Starting binder, a nanobody, numbered sequentially along the chain shown: QVQLQESGGGLVQPGGSLRLSCAASGSISRFNVLGWYRQPPGKQREWVATIFRGGQTEYADSVKGRFAISRDNAKNTVYLQMNDLKPEDTAVYYCNAIRGDRDSWGQGTQVTVSS
Target, ferrous iron transport protein A from Clostridiaceae (possibly one domain of it): MKTLANLKPGQHGVVRELTAEGAVKQRFLDMGITRGVTITLERRAPFGDPLAVRLRGYSLSLRKDEAQKICLEDWT

Here is the predicted structure of the unmutated complex.
């Protein structure tokens, strides 16, 4: 299963499924991370965490363990 | 559906400050993502700043450290504090509210940074 955590900088994919539960899943939804949205990995901090991602025209930071719970399709 | 109205734009000298306000016709607590975008003269609209329902904020690199986004849910208002303004910040500034995959936009307020 390819996740947002598996992208290299510059790659993007479309959110297929969120495997997070409870409060973590609600936080993704609150940040606009919903099924069908295109997410691009812009960069990683020096130790691979956090990740800077872009969606819906804006950017936000995610921890690697959060990004592992965002499953993607149509990866390039 | 919420209506958004921006205010607080104007003419300011380089190095100056402005605070933009975006008043919503309804509760902003229901919106997942609130933000500011801008359209410089002759350019496409670009993202400036975002505040999420949980309070996390994000900024475009060009404004980081100079601009601060905030929200007042009791007043249904989103703010953009702009400090150390530069001529490159000249643009029409738009407020944006997102719920799910739907969004609402204001009409914009002009900010001009010139001596």
């Amino acid at each position: 299963m390819k996740t947002l955590a598996n992208l290299k900088p510059g790659q993007h994919g479309v959110v297929r499924e969120l495997t997070a539960e409870g409060a973590v899943k609600q936080r993704f939804l609150d940040m606009g991370i919903t099924r069908g949205v295109t997410i691009t990995l812009e960069r990683r901090a020096p130790f691979g965490d956090p990740l800077a991602v872009r969606l819906r025209g804006y950017s936000l930071s995610l921890r690697k363990d959060e990004a592992q719970k965002i499953c993607l399709e149509d990866w390039t | 559906q919420v209506q958004l109205q921006e205010s607080g734009g104007g003419l300011v000298q380089p190095g100056g400050s402005l605070r933009l306000s975006c008043a919503a016709s309804g509760s902003i607590s229901r919106f997942n993502v609130l933000g500011w975008y801008r359209q410089p003269p002759g350019k496409q609209r670009e993202w400036v700043a975002t505040i999420f329902r949980g309070g996390q904020t994000e900024y475009a690199d060009s404004v980081k450290g100079r601009f601060a986004i905030s929200r007042d849910n009791a007043k249904n208002t989103v703010y953009l504090q702009m400090n150390d303004l530069k001529p490159e910040d000249t643009a029409v500034y738009y407020c944006n509210a997102i719920r799910g995959d739907r969004d609402s936009w204001g009409q914009g307020t002009q900010v001009t940074v010139s001596s």

The nanobody sits over a compact patch of the target. One side is a helix carrying Q26, L29, D30 and M31, which runs into a loop with G32, T34 and R35. The other side is a strand with Y58, S59 and L60, preceded by the loop residues R56 and G57. The patch is therefore mixed: greasy surface from L29, M31 and L60, an aromatic ring at Y58, a negative charge at D30, and positive charges at R35 and R56.

In the starting binder, F52 lay against the target's M31, Y58 and L60, while V33 and I98 both rested on Y58. R53 paired its positive charge with D30, and N32 leaned on the same acid. E58 covered L60 and hydrogen-bonded through its side chain to the backbone of S61. From the framework, W47 covered Y58 and S59, the side chain of Y37 hydrogen-bonded to the backbone of R56, and D61 formed a salt bridge with R43. The backbone of G100 hydrogen-bonded to R56.

Structures and effects alike were computed from models; nothing was measured at the bench. Each round tried substitutions on the parent, the best design so far, and a variant replaced it only if its predicted binding was stronger. The substitutions come first in each round, so there is time to guess.

### Round 1: N32I/E58R

N32I swapped a polar side chain resting on the target's D30 for a greasy one. E58R reversed the charge of a residue that covered L60 and hydrogen-bonded to the backbone of S61.

Predicted binding was about the same, and the starting binder remained the parent. In the model, the binder shifted: I32 touched L29 as well as D30, the R58 side chain hydrogen-bonded to the backbone of S59, and D101 gained a salt bridge with R35. In exchange, W47 left S59 and G100 lost its hydrogen bond to R56. Gains and losses may simply have cancelled.

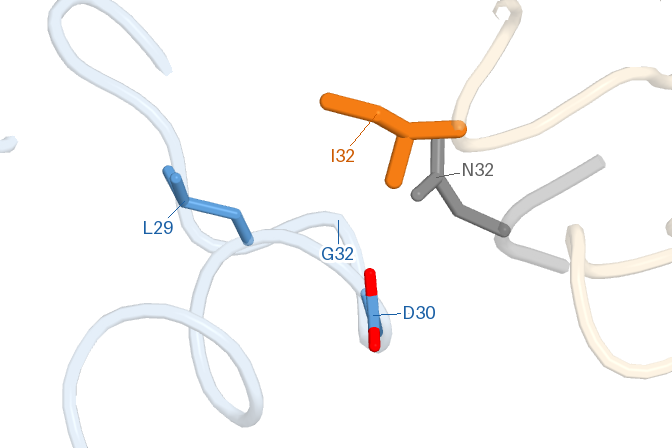
Close-up of N32I, with the old side chain in gray, the new one in orange and target residues L29, D30 and G32 in blue. The close-ups each come from a single predicted structure, whose polar contacts are dashed; a bond that most other predictions lack is treated as absent in the text.

### Round 2: F52L/D101T

F52 was the aromatic residue spread over M31, Y58 and L60; leucine is greasy too, but smaller and without a ring. D101, which made only slight contact with R56, became an uncharged threonine.

The pair was predicted to impair binding, so the parent stayed. The model did not place this variant reliably, so its new contacts are unknown. Leucine may have covered the greasy patch less fully than phenylalanine, though D101T could have contributed.

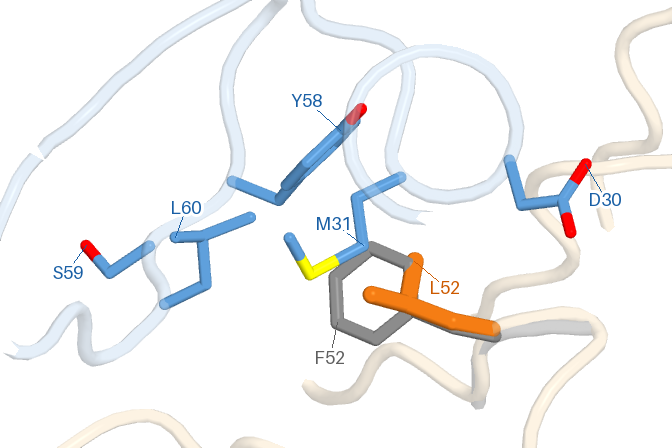
Close-up of F52L, laid onto the earlier design's pose, with target residues D30, M31, Y58, S59 and L60.

### Round 3: R53H/D101Y

R53 held the target's D30 through both contact and a salt bridge, and histidine replaced it. At D101, still only grazing R56, a large aromatic tyrosine came in.

Predicted binding was essentially unchanged, and the parent was kept. H53 still touched D30 and hydrogen-bonded to it, while Y101 settled on T34 and its side chain hydrogen-bonded to the backbone of R35. Keeping a polar partner for D30 probably limited the cost of losing arginine.

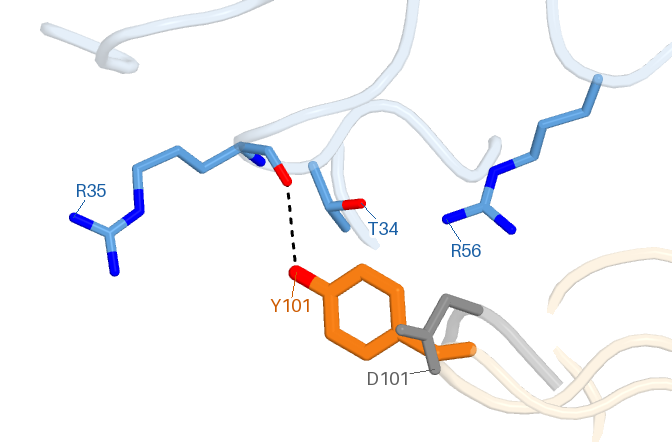
Close-up of D101Y, with target residues T34, R35 and R56.

### Round 4: V33T/R53S/G100S

V33T made the residue facing Y58 more polar. R53S replaced the arginine paired with D30 by a short, uncharged side chain. G100S added a small side chain where the glycine backbone hydrogen-bonded to R56.

Predicted binding was weaker, and the parent held. No dependable arrangement emerged for the variant, so its contacts cannot be read. Losing the positive charge opposite D30 is a plausible contributor, but the three substitutions cannot be separated.

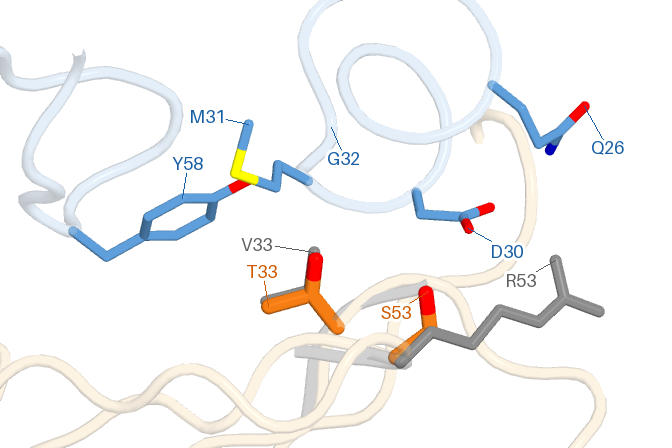
Close-up of V33T and R53S, laid onto the earlier design's pose, with target residues Q26, D30, M31, G32 and Y58.

### Round 5: N32I/F52L/I98V

N32I returned at the position leaning on D30, and F52L at the one covering M31, Y58 and L60. I98V trimmed a greasy side chain that rested on Y58.

The trio was predicted to diminish binding, leaving the parent in place. Again the modelled pose was too uncertain to interpret. Both F52L and I98V reduce greasy bulk, which may have thinned the cover over this side of the site.

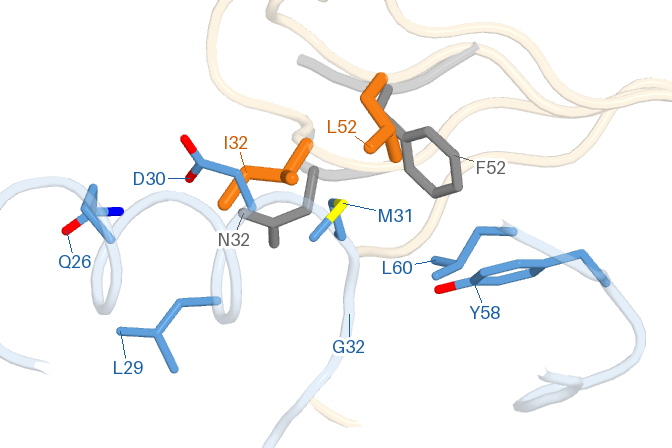
Close-up of N32I and F52L, laid onto the earlier design's pose, with target residues Q26, L29, D30, M31, G32, Y58 and L60.

### Round 6: N32I/F52S/G100K

Here N32I, next to D30, was joined by F52S, which put a small polar side chain opposite M31, Y58 and L60. G100K placed a long, positively charged one where the glycine backbone had bonded to R56.

Predicted binding was again weaker than the parent's, so nothing was carried forward. The variant's contacts could not be resolved with confidence. Serine offers little to a greasy, aromatic surface, a likely part of the loss, although lysine near the positive R56 could also have hurt.

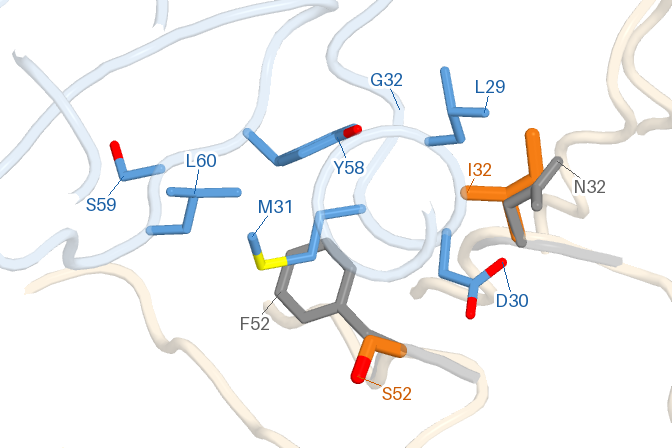
Close-up of N32I and F52S, laid onto the earlier design's pose, with target residues L29, D30, M31, G32, Y58, S59 and L60.

### Round 7: F52W/D101S

F52W kept an aromatic ring over M31, Y58 and L60 but made it larger. D101S removed the negative charge that grazed R56.

These substitutions were predicted to impair binding, and the parent stayed. The model was not sure enough to show what W52 touched. Tryptophan may have been too bulky for the space phenylalanine occupied, but D101S leaves that open.

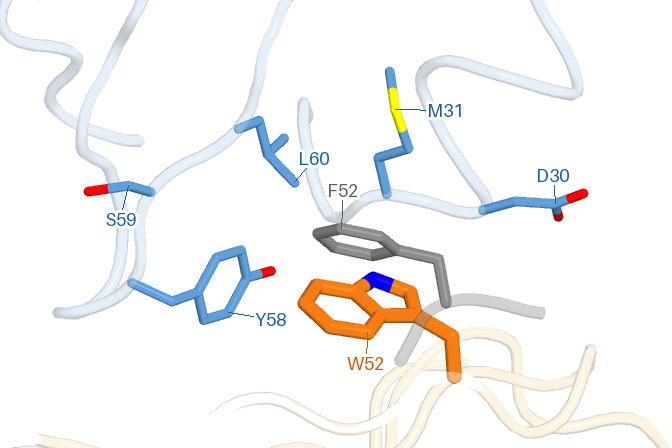
Close-up of F52W, with target residues D30, M31, Y58, S59 and L60.

### Round 8: V33A/E58T

V33A shortened the greasy side chain on Y58. E58T replaced the acid that covered L60 and hydrogen-bonded to the backbone of S61.

Predicted binding weakened, so the parent was unchanged. No trustworthy contacts were available for A33 or T58. Both new side chains are smaller than the old ones, so reduced coverage is a reasonable guess.

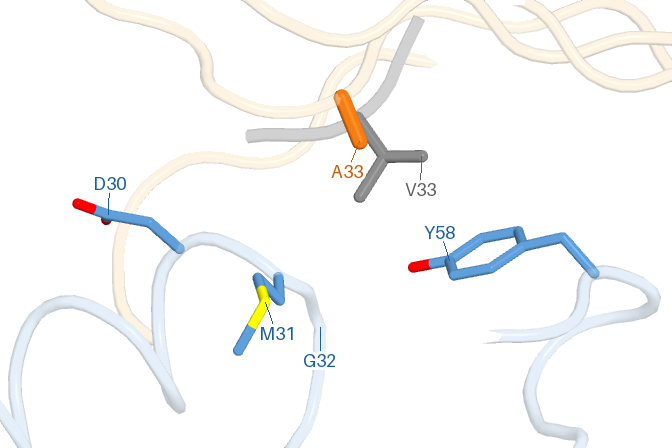
Close-up of V33A, with target residues D30, M31, G32 and Y58.

### Round 9: N32I/F52N/R53E

N32I appeared beside D30 once more. F52N put a polar amide over M31, Y58 and L60, and R53E turned the positive partner of D30 into a negative one.

The combination was predicted to diminish binding, and the parent remained. Its pose was unreliable. An acid facing the target's acidic D30 would be expected to repel it, though F52N may have mattered as much.

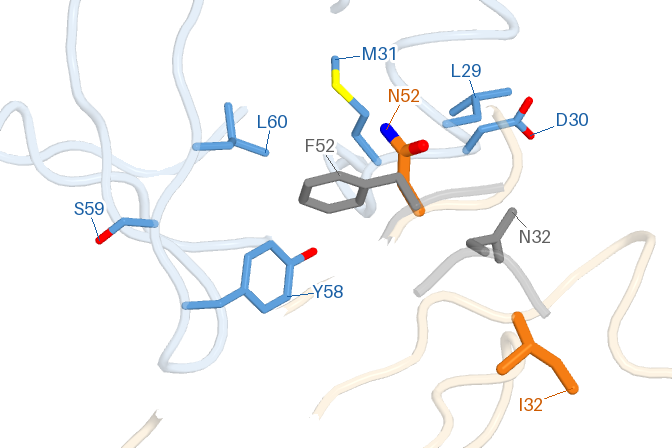
Close-up of N32I and F52N, laid onto the earlier design's pose, with target residues L29, D30, M31, Y58, S59 and L60.

### Round 10: E58L/I98L

E58L exchanged the charged residue over L60, with its hydrogen bond to the backbone of S61, for a greasy one. I98L altered only the shape of the greasy side chain on Y58.

Predicted binding was much stronger, and this variant became the parent. The binder shifted in the model: L58 now lay on Y58, and L98 moved to G32 and R56. N32 reached L29, and D103 formed a salt bridge with R56. Some contacts were given up, namely W47 with S59, F52 with L60 and the G100 hydrogen bond to R56. An uncharged, greasy side chain probably suits the ring of Y58, but the two substitutions were not tested apart.

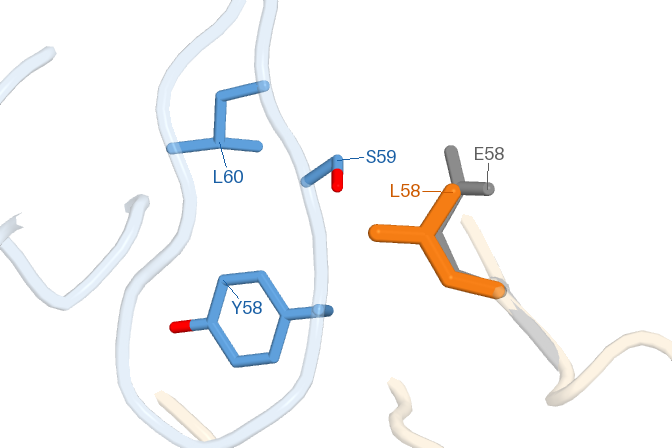
Close-up of E58L, with the old binder laid onto the new pose and target residues Y58, S59 and L60.

### Round 11: V33T/F52T/D101S

In the new parent, V33 rested on Y58, F52 covered M31 and Y58, and D101 skimmed T34 and R35. Threonine replaced the first two and serine the third.

Predicted binding was weaker, so the round 10 design stayed as the parent. T52 touched only D30, and T33 made no more than glancing contacts. N96 gained a hydrogen bond to R56 and the G100 backbone one to T34, while N32 came away from D30. The new polar contacts apparently did not make up for the lost greasy ones.

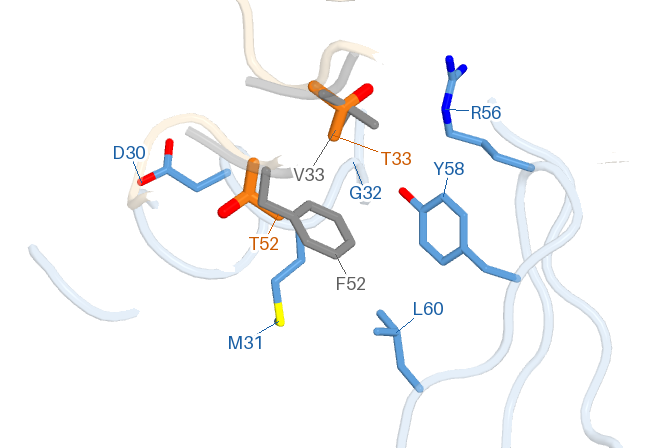
Close-up of V33T and F52T, with target residues D30, M31, G32, R56, Y58 and L60.

### Round 12: V33P/F52L/G100D

V33P changed the residue on Y58, and F52L the one over M31 and Y58. G100D gave an acidic side chain to a glycine that only brushed T34.

Predicted binding was much weaker, and the parent was retained. The variant could not be placed with confidence, so the contacts do not show which substitution did the damage.

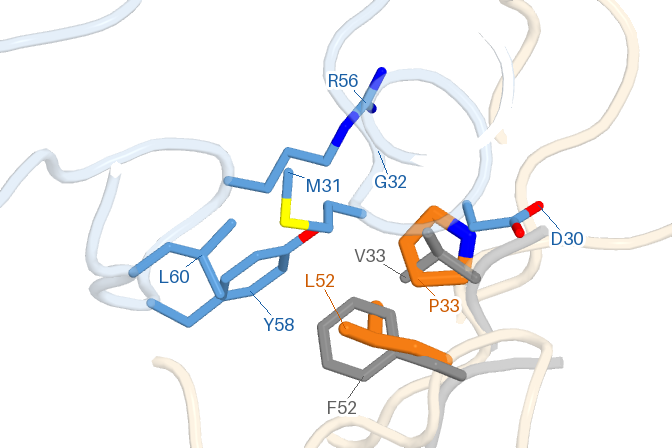
Close-up of V33P and F52L, with target residues D30, M31, G32, R56, Y58 and L60.

### Round 13: G54L/G100D/D103E

G54 had no lasting contact with the target, and leucine replaced it. G100D came back, this time with V33 and F52 intact. D103E lengthened the acid paired with R56 while keeping its charge.

The trio was predicted to boost binding greatly, and it became the parent. Yet little changed in the contacts: E103 kept the salt bridge, D100 brushed L29 and T34, L54 still touched nothing steadily, and N32 lost a hydrogen bond to the backbone of L29. These contacts do not explain so large a gain.

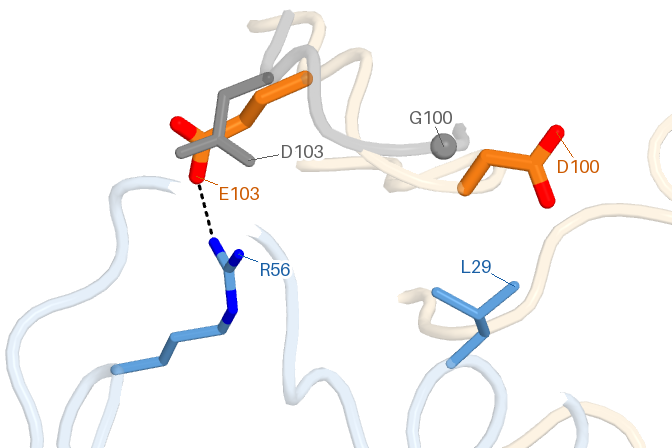
Close-up of G100D and D103E, with target residues L29 and R56.

### Round 14: F52L/D100G/D101T

F52 covered M31 and Y58, D100 brushed L29 and T34, and D101 rested on T34. The substitutions shrank the first, restored glycine at the second and removed the charge of the third.

Predicted binding was much weaker, so the parent stood. L52 held M31 but lost Y58, and G100 and T101 made only light contacts. N32 traded its hydrogen bond with D30 for one to the backbone of L29, while R53 moved onto D30. Loss of the aromatic side chain beside Y58 may have been important.

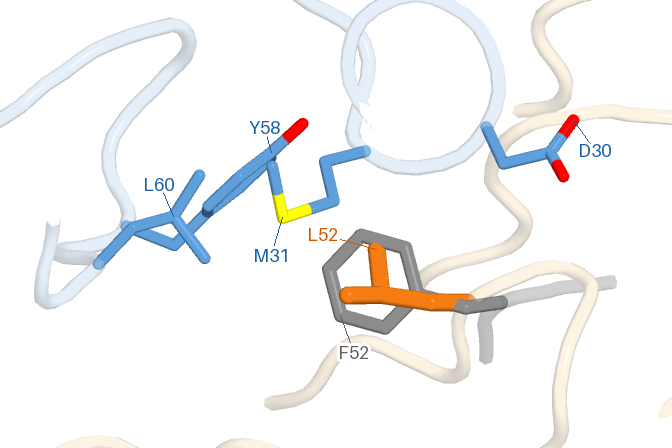
Close-up of F52L, with target residues D30, M31, Y58 and L60.

### Round 15: L58P/L98Q

Both leucines from round 10 were replaced: L58, lying on Y58, by proline, and L98, lying on G32 and R56, by polar glutamine.

This was predicted to impair binding severely, and the parent did not change. The new contacts could not be determined. Losing greasy surface at both places is a likely cause, but the shares are unknown.

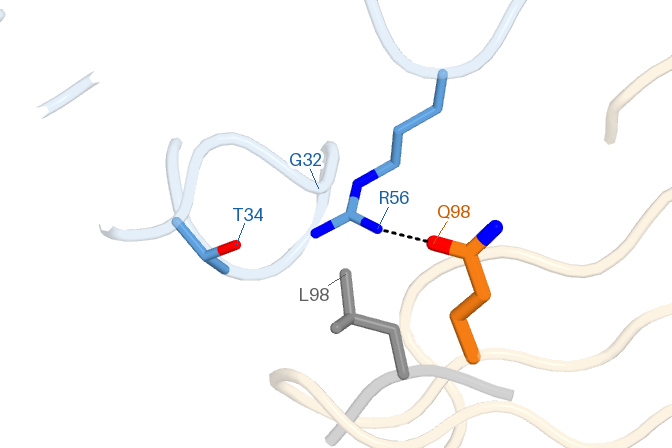
Close-up of L98Q, with target residues G32, T34 and R56.

### Round 16: F52L/D101T

This was round 14 without D100G: F52 over M31 and Y58 became leucine, and D101 on T34 became threonine.

Predicted binding was again much weaker, and the parent was kept. A large loss therefore did not require D100G. L52 once more kept M31 but not Y58, T101 only skimmed T34 and R35, and L98 left G32. V33 reached Y58 and R53 reached D30, without rescuing the design. The smaller, non-aromatic residue at 52 remains a likely contributor.

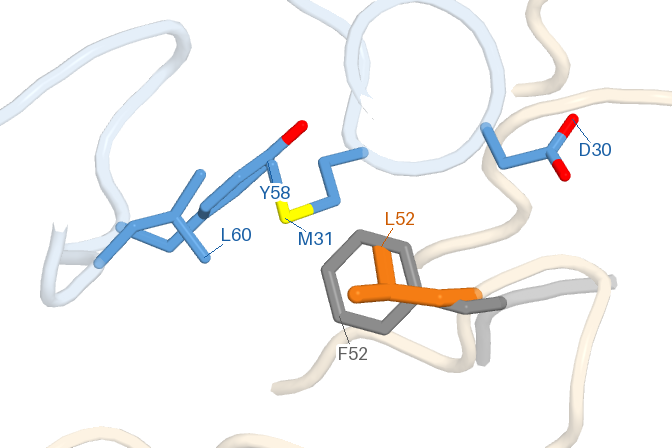
Close-up of F52L, with target residues D30, M31, Y58 and L60.

### Round 17: T50S/D101P/R102Y

T50 rested on Y58 and lost a little bulk as serine. D101, on T34, became proline, and R102, without steady contact, became tyrosine.

Predicted binding was stronger, a clear gain, and the variant replaced the parent. None of the new residues made more than slight contact. Instead F52 regained L60, R53 touched D30 and D100 settled on T34, while N32 stopped leaning on D30. The benefit may thus have been indirect, through neighbouring residues.

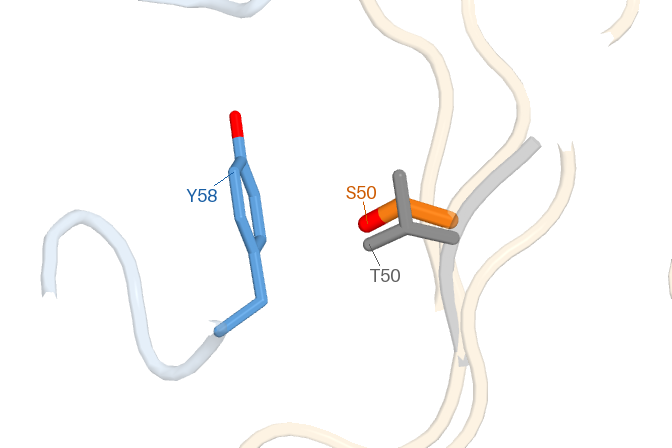
Close-up of T50S, with target residue Y58.

### The final design and what this target wants

The round 17 variant was the best design overall, with predicted binding far stronger than the starting binder's: QVQLQESGGGLVQPGGSLRLSCAASGSISRFNVLGWYRQPPGKQREWVASIFRLGQTLYADSVKGRFAISRDNAKNTVYLQMNDLKPEDTAVYYCNALRDPYESWGQGTQVTVSS

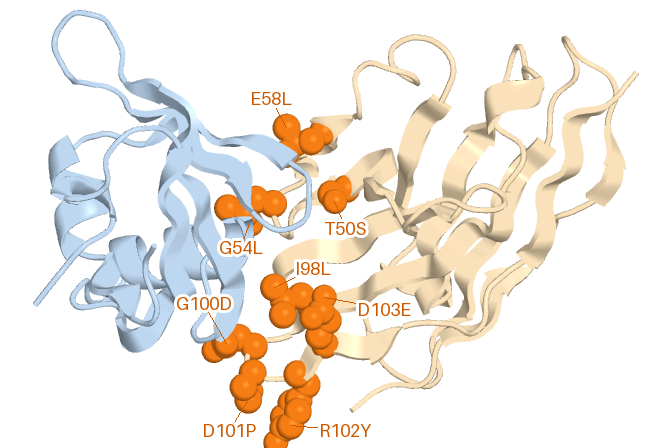
The whole final complex, with the target in pale blue, the binder in pale orange and the side chains that differ from the start shown as orange spheres.

The predictions favor phenylalanine at position 52, where it covers the target's M31, Y58 and L60. Leucine, serine, tryptophan, asparagine and threonine all appeared there in weaker designs, though always alongside other substitutions. Valine at 33 also looks worth keeping, since threonine, alanine and proline came only with losses, with the same caveat.

Leucine is favored at 58, against Y58, and at 98, near G32 and R56. The two arrived together in a large predicted gain, and replacing both brought a large loss, so their separate values are unknown.

Opposite D30, position 53 seems to want a side chain that can pair with an acid. Arginine does this, histidine was tolerated, and serine and glutamate appeared only in weaker designs. An acid at 103 suits the positive R56. Aspartate at 100 is compatible with strong predicted binding, but its own effect is unresolved.

Other positions look more forgiving. N32I was neutral in one pairing, and D101 could become tyrosine without loss or proline within an improved design. What the predictions advise against is shrinking or adding polarity at the greasy centre around 52, 58 and 98, or facing D30 with a negative charge.